Designing a minibinder against a DinB family protein

The target is a DinB family protein from an Armatimonadota bacterium.

Target sequence: MSVSSATLAQMVRNSAGALGKAASGLGEHFAWRPLDKGRSAHDQVLEVAGLYLVTKQLIETGELPPLDRSAHLTAMAEFDTPEKALKQLTDAADLLGIAVEVAPTERLQKVVALPFGPGMEKTIAEVVLMAYWNTVYHEGQVNYIQTLNA

Starting binder sequence: MKIKRITSVKILPEGLKTVVFNVEVEDENGKKRLFTIAFLFDKDNNLLFFRADKDFSKYADGKDYKKIALEKIKQ

Predicted starting complex, target first:
């Protein structure tokens, strides 16, 4: 992948801003869950923030952290208002962006095995790209929530 | 059972492209569910990542969504 670390960090920050703006625009529907089993913007913002922090730790240590099955529920309880959740998103994006900017090239080129099945070996830079794309994906979901409530 | 599909294609920085399929399913009782499958392609149209909701294949309409996504980004 030929994307510079500076560009990748900026993509993370910009996409977090776009997601945050879309989620903030839902107003009273921030915690509304679409359909029977859908996830709210609140859920999705904090899942995105959580992935930023896991990815930051991966950059810093060179190893995927252990799965923490309680992390999302803990975050939902801690960041339980739109203001808190959106601040966490922004703060986590900036922390990941800094980690990407300062990481040695050799660290970003290190290959790790992702826990999503066979053939999921990616460089740490590609994992950052995945975190960026996850943000774009969730922005799309939040925009769909807006459509359902328009 | 009713099925409604909404497709979005977005061009991203560095020649990246994403295609998202939102599949809304309404059962006989009027209960609606949303299932999503999404793809990320690089500038040369190689697949970098895909994701699908846990139960997507249970409610999908049997189409080859990777192939459809490739067709959409090559237009």
């Amino acid at each position: 992948m030929s994307v510079s670390s500076a560009t990748l960090a900026q993509m993370v920050r910009n996409s977090a801003g776009a997601l945050g703006k879309a989620a903030s625009g839902l107003g009273e529907h921030f915690a509304w869950r679409p359909l029977d089993k859908g996830r709210s913007a609140h859920d999705q913002v904090l899942e995105v923030a959580g992935l930023y922090l896991v990815t930051k730790q991966l950059i810093e240590t060179g190893e995927l952290p252990p799965l923490d099955r309680s992390a999302h529920l803990t975050a939902m309880a801690e960041f339980d208002t739109p203001e808190k959740a959106l601040k966490q998103l922004t703060d986590a994006a900036d922390l990941l962006g800094i980690a990407v900017e300062v990481a040695p090239t050799e660290r970003l080129q290190k290959v790790v095995a992702l826990p999503f099945g066979p053939g999921m070996e990616k460089t740490i830079a590609e994992v950052v790209l995945m975190a960026y794309w996850n943000t774009v994906y969730h922005e799309g979901q939040v925009n769909y929530i807006q459509t359902l409530n328009a | 059972m009713k099925i409604k599909r909404i497709t979005s294609v977005k061009i991203l920085p560095e020649g990246l492209k994403t295609v998202v399929f939102n599949v809304e399913v309404e059962d006989e009782n009027g209960k609606k569910r949303l299932f999503t499958i999404a793809f990320l392609f690089d500038k040369d149209n190689n697949l970098l990542f895909f994701r699908a909701d846990k139960d997507f294949s249970k409610y999908a309409d049997g189409k080859d969504y990777k192939k459809i996504a490739l067709e959409k980004i090559k237009q």

All structures here are computed, so every effect on binding is a prediction rather than a measurement.

1. The first variant makes two replacements, K32M and L48Q, in the starting binder, which is the incumbent, or best design so far. K32 grazes target L35, and L48 forms a backbone hydrogen bond to target K122. Predicted binding is far weaker, and the incumbent stays. The variant has no reliable placement on the target. Glutamine can make the same backbone bonds as leucine, so the old contacts offer no clear explanation.

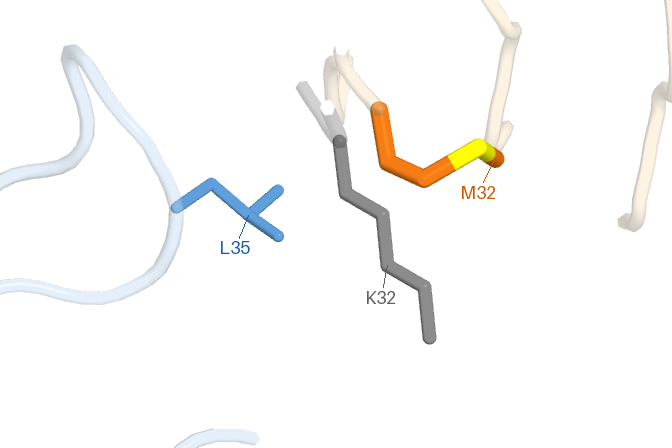
K32M near target L35, with the old side chain in gray, the new one in orange and target residues in blue. Dashes in these pictures mark polar contacts in a single prediction; a bond that most other predictions lack is treated as absent in the text.

2. This variant combines T18S, N22Y, F50Y and K66Y. T18 hydrogen-bonds to target W133, N22 brushes target Q141, F50 brushes W133, and K66 has no lasting contact. The modelled interface improves, and all four replacements are carried forward. Y22 hydrogen-bonds to the backbone of target G140 and rests against target Y144, while the other three positions behave as before. Binder L12 and V20 gain packing on target V136 and Y137, respectively, although binder E24 loses its hydrogen bond to Y144. Tyrosine's reach may help at position 22, but no replacement is isolated here.

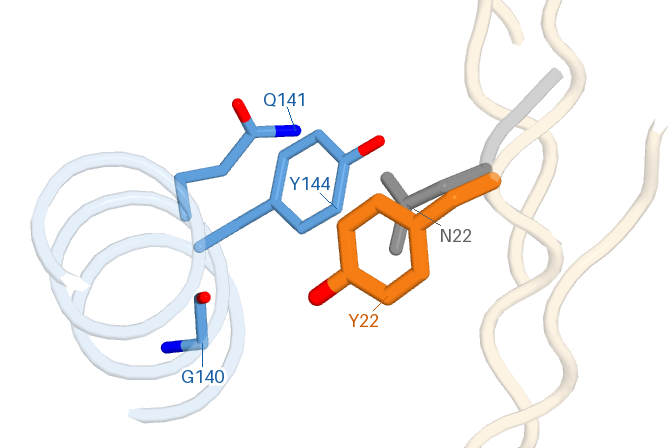
N22Y beside target G140, Q141 and Y144.

3. Y22V replaces the tyrosine that meets target G140 and Y144. Computed binding goes down, so Y22 is retained. Valine makes no steady contact, probably because it is short and has no hydroxyl. Binder T36 gains packing on target Y137, but binder L12, V20 and L34 lose theirs, suggesting that the tyrosine helps seat the surrounding sheet.

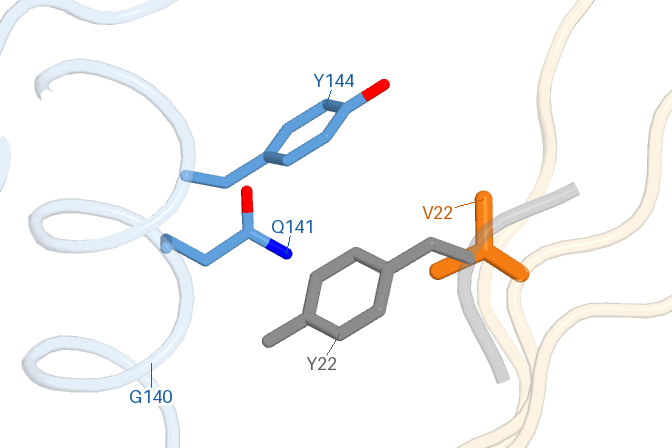
Y22V with target G140, Q141 and Y144.

4. V20T alters a second-strand residue that lies against target Y137. Predicted binding is stronger, and this variant becomes the incumbent. T20 has no persistent target contact, so the contacts do not explain the gain. Threonine keeps valine's strand-friendly branched shape while exchanging a methyl for a hydroxyl, which may suit a partly exposed position.

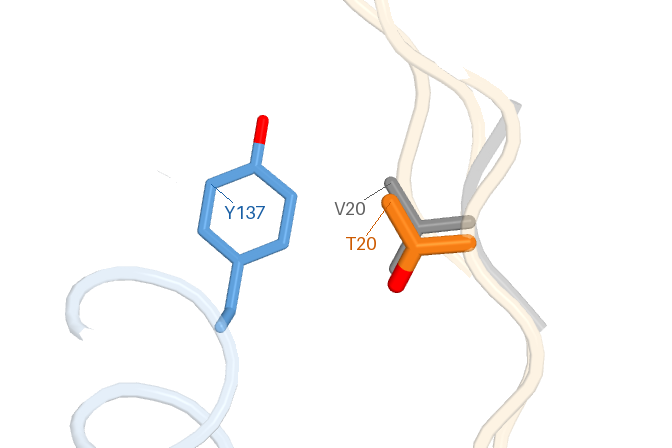
V20T next to target Y137.

5. I3T changes a first-strand residue with no regular target contact. Computed binding is essentially unchanged, and the incumbent keeps I3. Threonine also stays clear of the target, consistent with a tolerant position outside the interface.

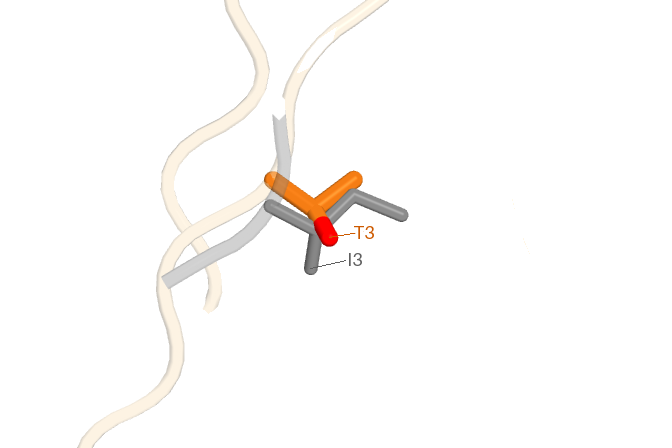
I3T, with no target residue near enough to be drawn.

6. P13D, E24W, K32L and L40H are introduced together. P13 lies against target M11, E24 has no steady contact, K32 grazes target L35, and L40 packs against target L129 and W133. The modelled interface deteriorates sharply, leaving the incumbent in place. No dependable binding arrangement emerges. Putting polar aspartate and histidine against hydrophobic target residues is a plausible cause, though the four effects cannot be separated.

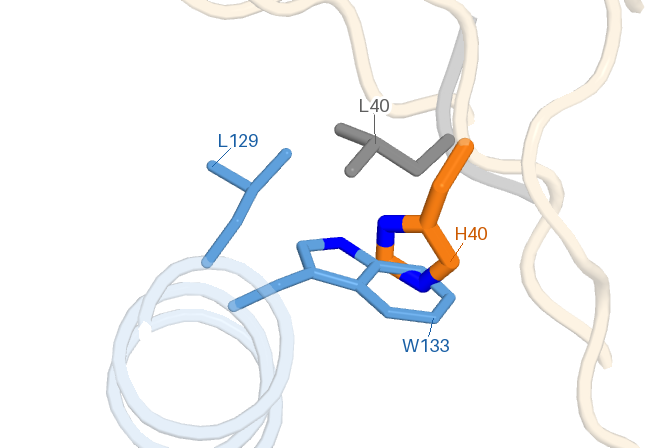
L40H beside target L129 and W133.

7. The next replacements are K10W, S18Y, Y22H and D53W. K10 forms a salt bridge with target E139, S18 hydrogen-bonds to target W133, Y22 engages target G140 and Y144, and D53 just reaches target Y137. Computed binding falls steeply, and none is kept. The variant's position on the target is uncertain. Losing the charge pair, crowding the interface with large rings or shortening residue 22 could each contribute.

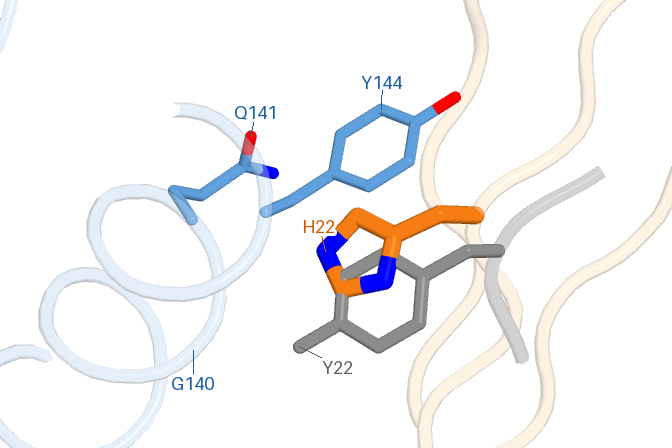
Y22H near target G140, Q141 and Y144.

8. This variant carries K10G, K32F, R33E and A38M. K10 pairs with target E139, K32 and R33 lightly touch target L35, and A38 sits against target W133 and Y137. Predicted binding is weaker, so the incumbent stands. G10 and E33 make no steady contacts, F32 grazes target Y144, and M38 meets target Y132, W133 and V136. The binder shifts, with P13 moving from target M11 to T7, E14 exchanging packing on target V3 for hydrogen bonds to S4 and T7, and L12 leaving Y132. Extra bulk at position 38 may displace the sheet, but the missing salt bridge could matter as much.

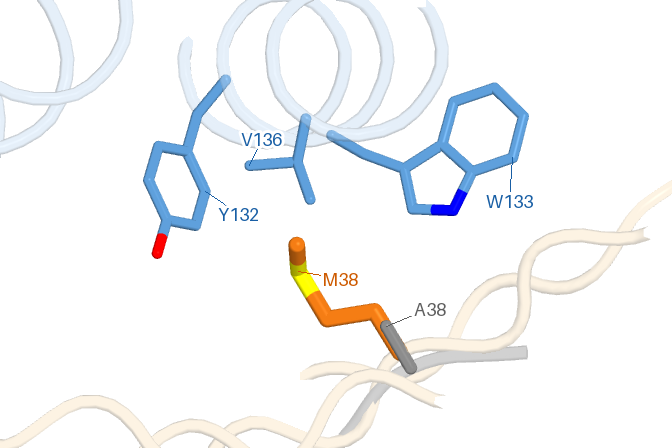
A38M among target Y132, W133 and V136.

9. R51T replaces an arginine that lies along target W133 and Y137 and hydrogen-bonds to target N134. The modelled interface deteriorates, and R51 stays. Threonine retains only the W133 contact. It is probably too short to substitute for arginine, whose long chain and flat polar tip can cover aromatic rings while donating a hydrogen bond.

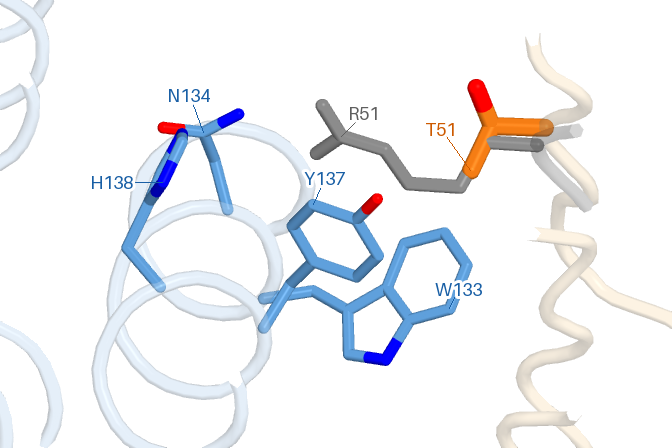
R51T with target W133, N134, Y137 and H138.

10. I3T returns, now with F39Y. I3 is away from the target, and F39 makes only glancing contact with target W133. Computed binding goes up, and both replacements enter the incumbent. Their own contacts are unchanged, but binder E24 regains its hydrogen bond to target Y144 and binder D53 forms one to target Y137. Since I3T alone made little difference, F39Y is the likelier contributor, perhaps by adjusting how the sheet sits.

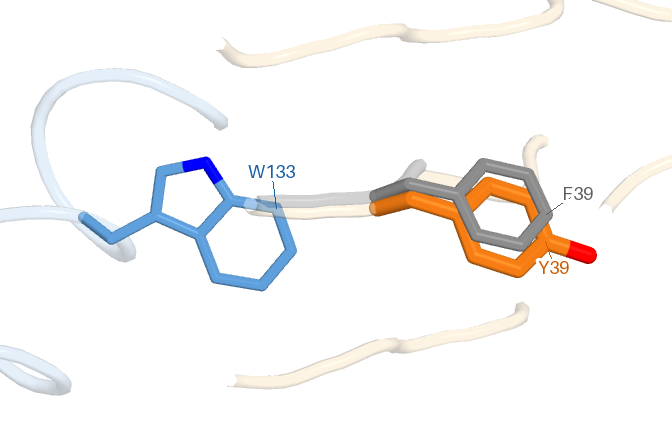
F39Y near target W133.

11. P13S, Y39M, F49E and D53F come as a group. P13 contacts target M11, Y39 brushes target W133, and D53 hydrogen-bonds to target Y137. F49 nestles among target K122, E126, L129, M130 and W133. Predicted binding is much weaker, and the incumbent is retained. The variant cannot be placed with confidence. F49E is a reasonable suspect, since it puts a negative charge into a largely hydrophobic patch beside E126, but the other replacements may share the blame.

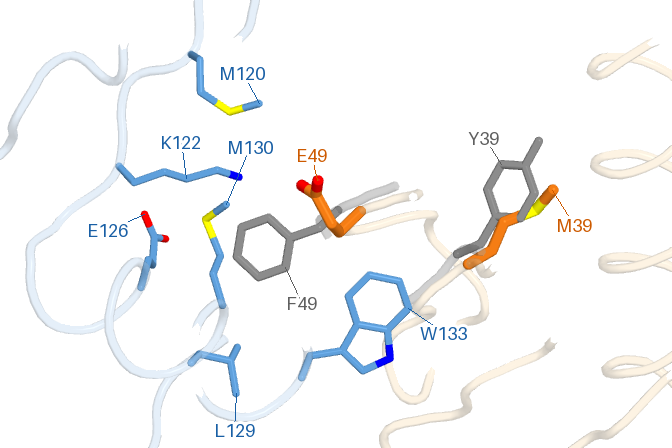
F49E and Y39M with target M120, K122, E126, L129, M130 and W133.

12. E14H changes a loop residue that rests against target V3 and T7. Computed binding goes down, so E14 remains. Histidine keeps only the T7 contact, and binder P13 loses target M11, although binder L16 gains target M1. The ring may fit this edge of the site less well than the flexible glutamate, disturbing the neighbouring proline.

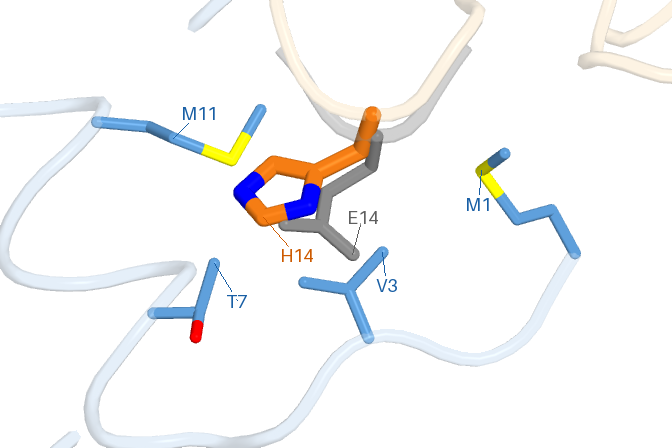
E14H near target M1, V3, T7 and M11.

13. L16I exchanges one isomer for another at a position in light contact with target M11, L129 and Y132. The modelled interface deteriorates greatly, and leucine is kept. No trustworthy complex is obtained. Such light contacts hardly explain so large an effect, although isoleucine branches closer to the backbone and may disturb local packing.

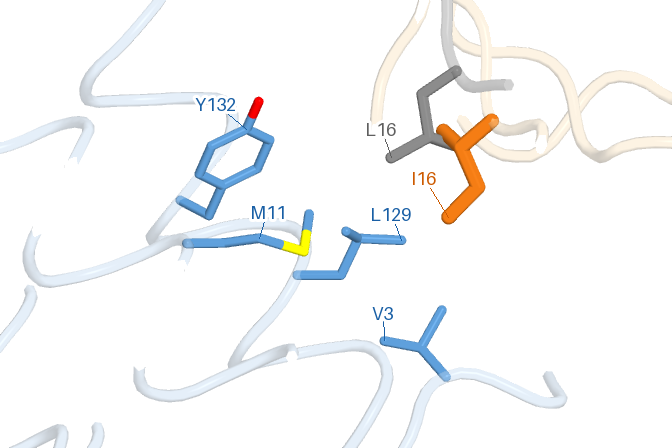
L16I with target V3, M11, L129 and Y132.

14. I37A shortens a third-strand residue that has no lasting target contact. Predicted binding is stronger, and the variant takes over as incumbent. Alanine makes no steady contact either, so any benefit is presumably indirect. Neighbouring side chains in a strand point to opposite faces, and less bulk behind binder T36 and A38 may let that strand settle differently against the target.

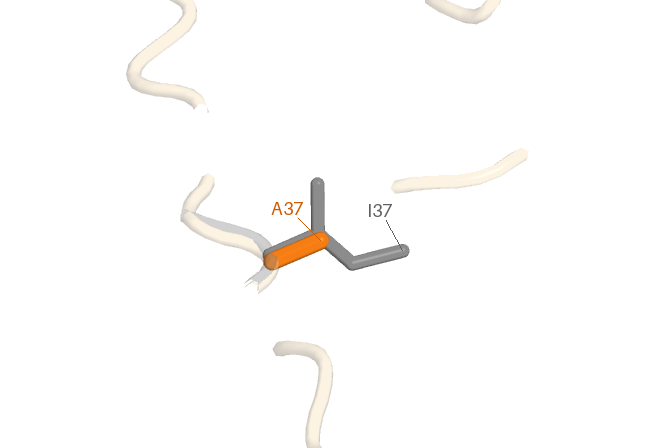
I37A, with no target residue close enough to be shown.

15. L40V trims the leucine that packs against target L129 and W133. Computed binding drops sharply, and the incumbent keeps L40. The variant finds no convincing position on the target. Valine is hydrophobic but shorter and differently branched, so this site seems to need leucine's reach and shape as well as its nonpolar character. That reading also fits the earlier variant containing L40H.

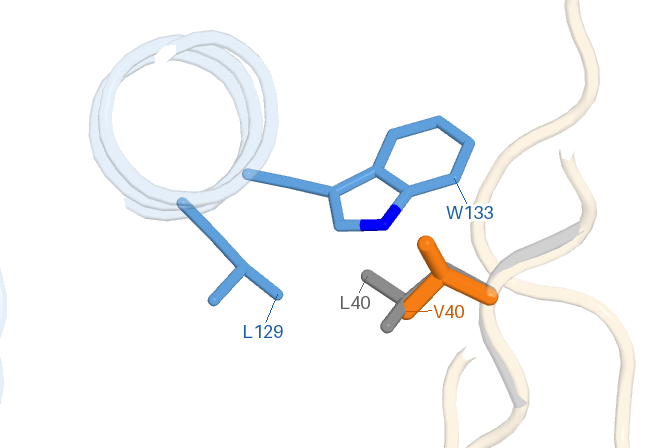
L40V beside target L129 and W133.

16. Y22E is paired with D53Q. In the present incumbent, Y22 only brushes target G140 and Q141, and D53 only brushes target Y137. Predicted binding is far weaker, and neither replacement is adopted. E22 makes no steady contact, while Q53 grazes Y137 and Q141. Binder K31 gains packing on target L35 and binder L48 a backbone bond to target K122, but binder K10 loses its salt bridge to target E139 and binder A38 leaves Y137. These distant changes suggest a less favorable seating, which cannot be assigned to either replacement alone.

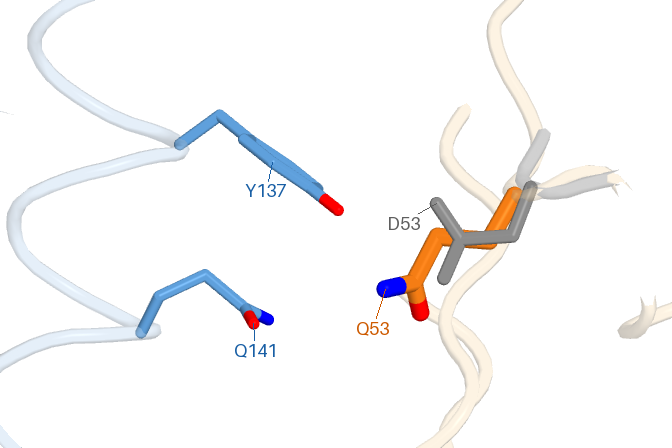
D53Q near target Y137 and Q141.

17. This variant combines L12K, E14Q, K31L and F49I. L12 lies against target Y132, E14 against target V3 and T7, and K31 against target D36, while F49 fills the patch between target K122 and W133. The modelled interface deteriorates severely, and the incumbent holds. No reliable binding geometry is found. Losing the broad ring at position 49 or adding charge at position 12 could be responsible, but neither is tested alone.

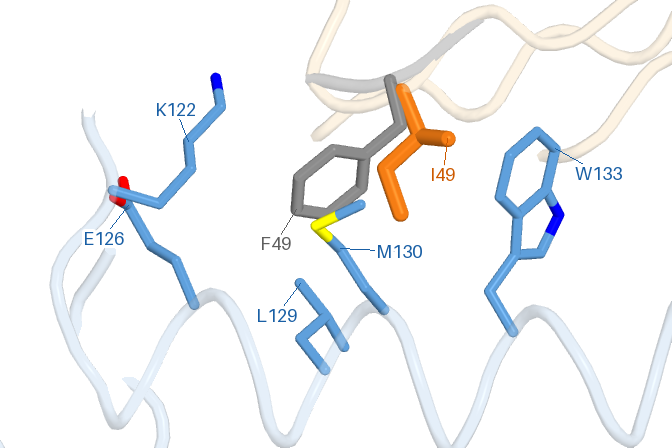
F49I among target K122, E126, L129, M130 and W133.

The best design overall is variant 14, which carries I3T, T18S, V20T, N22Y, I37A, F39Y, F50Y and K66Y. Its interface is modelled with confidence, and its predicted binding is far stronger than that of the starting binder.

Final binder sequence: MKTKRITSVKILPEGLKSVTFYVEVEDENGKKRLFTAAYLFDKDNNLLFYRADKDFSKYADGKDYYKIALEKIKQ

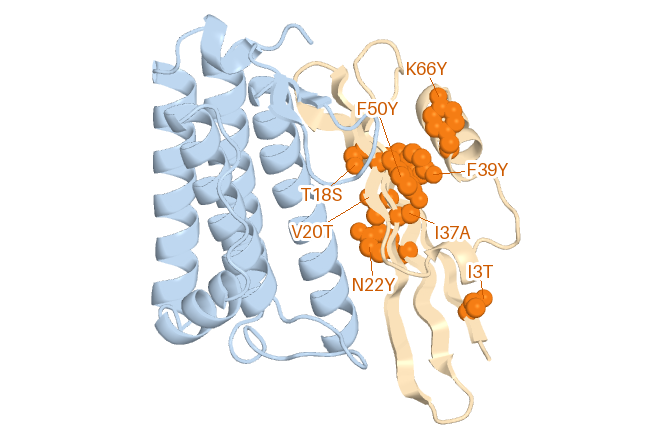
The final complex, with the target in pale blue, the binder in pale orange and side chains that differ from the start as orange spheres.

The predictions favor a binder sheet laid along the target helix that runs from E126 to Y144, centred on W133 and Y137. On the binder, they favor leucine at 40 against target L129 and W133, and a long hydrogen-bonding arginine at 51 reaching target W133, N134 and Y137. Single replacements also support leucine at 16, glutamate at 14, tyrosine at 22, threonine at 20 and alanine at 37, although the last two appear to act indirectly.

Other preferences rest on modelled contacts and grouped replacements, and are less certain. They include an aromatic F49 in the patch around target M130, a small A38 and a small hydrogen-bonding S18 beside target W133, and a positive K10 opposite target E139. Nonpolar L12 and P13 cover target Y132 and M11. Further along the site, binder E24 and L34 engage target Y144, binder T36 hydrogen-bonds to target Q141, and the backbone of binder K32 pairs with that of target D36.

The predictions discourage shortening binder residues 22, 40 and 51 and, more tentatively, placing charge in the hydrophobic contacts or bulky side chains at 18 and 38. Even conservative replacements such as L16I and L40V carry a large predicted cost, so the shape of a side chain deserves as much attention as its chemical class.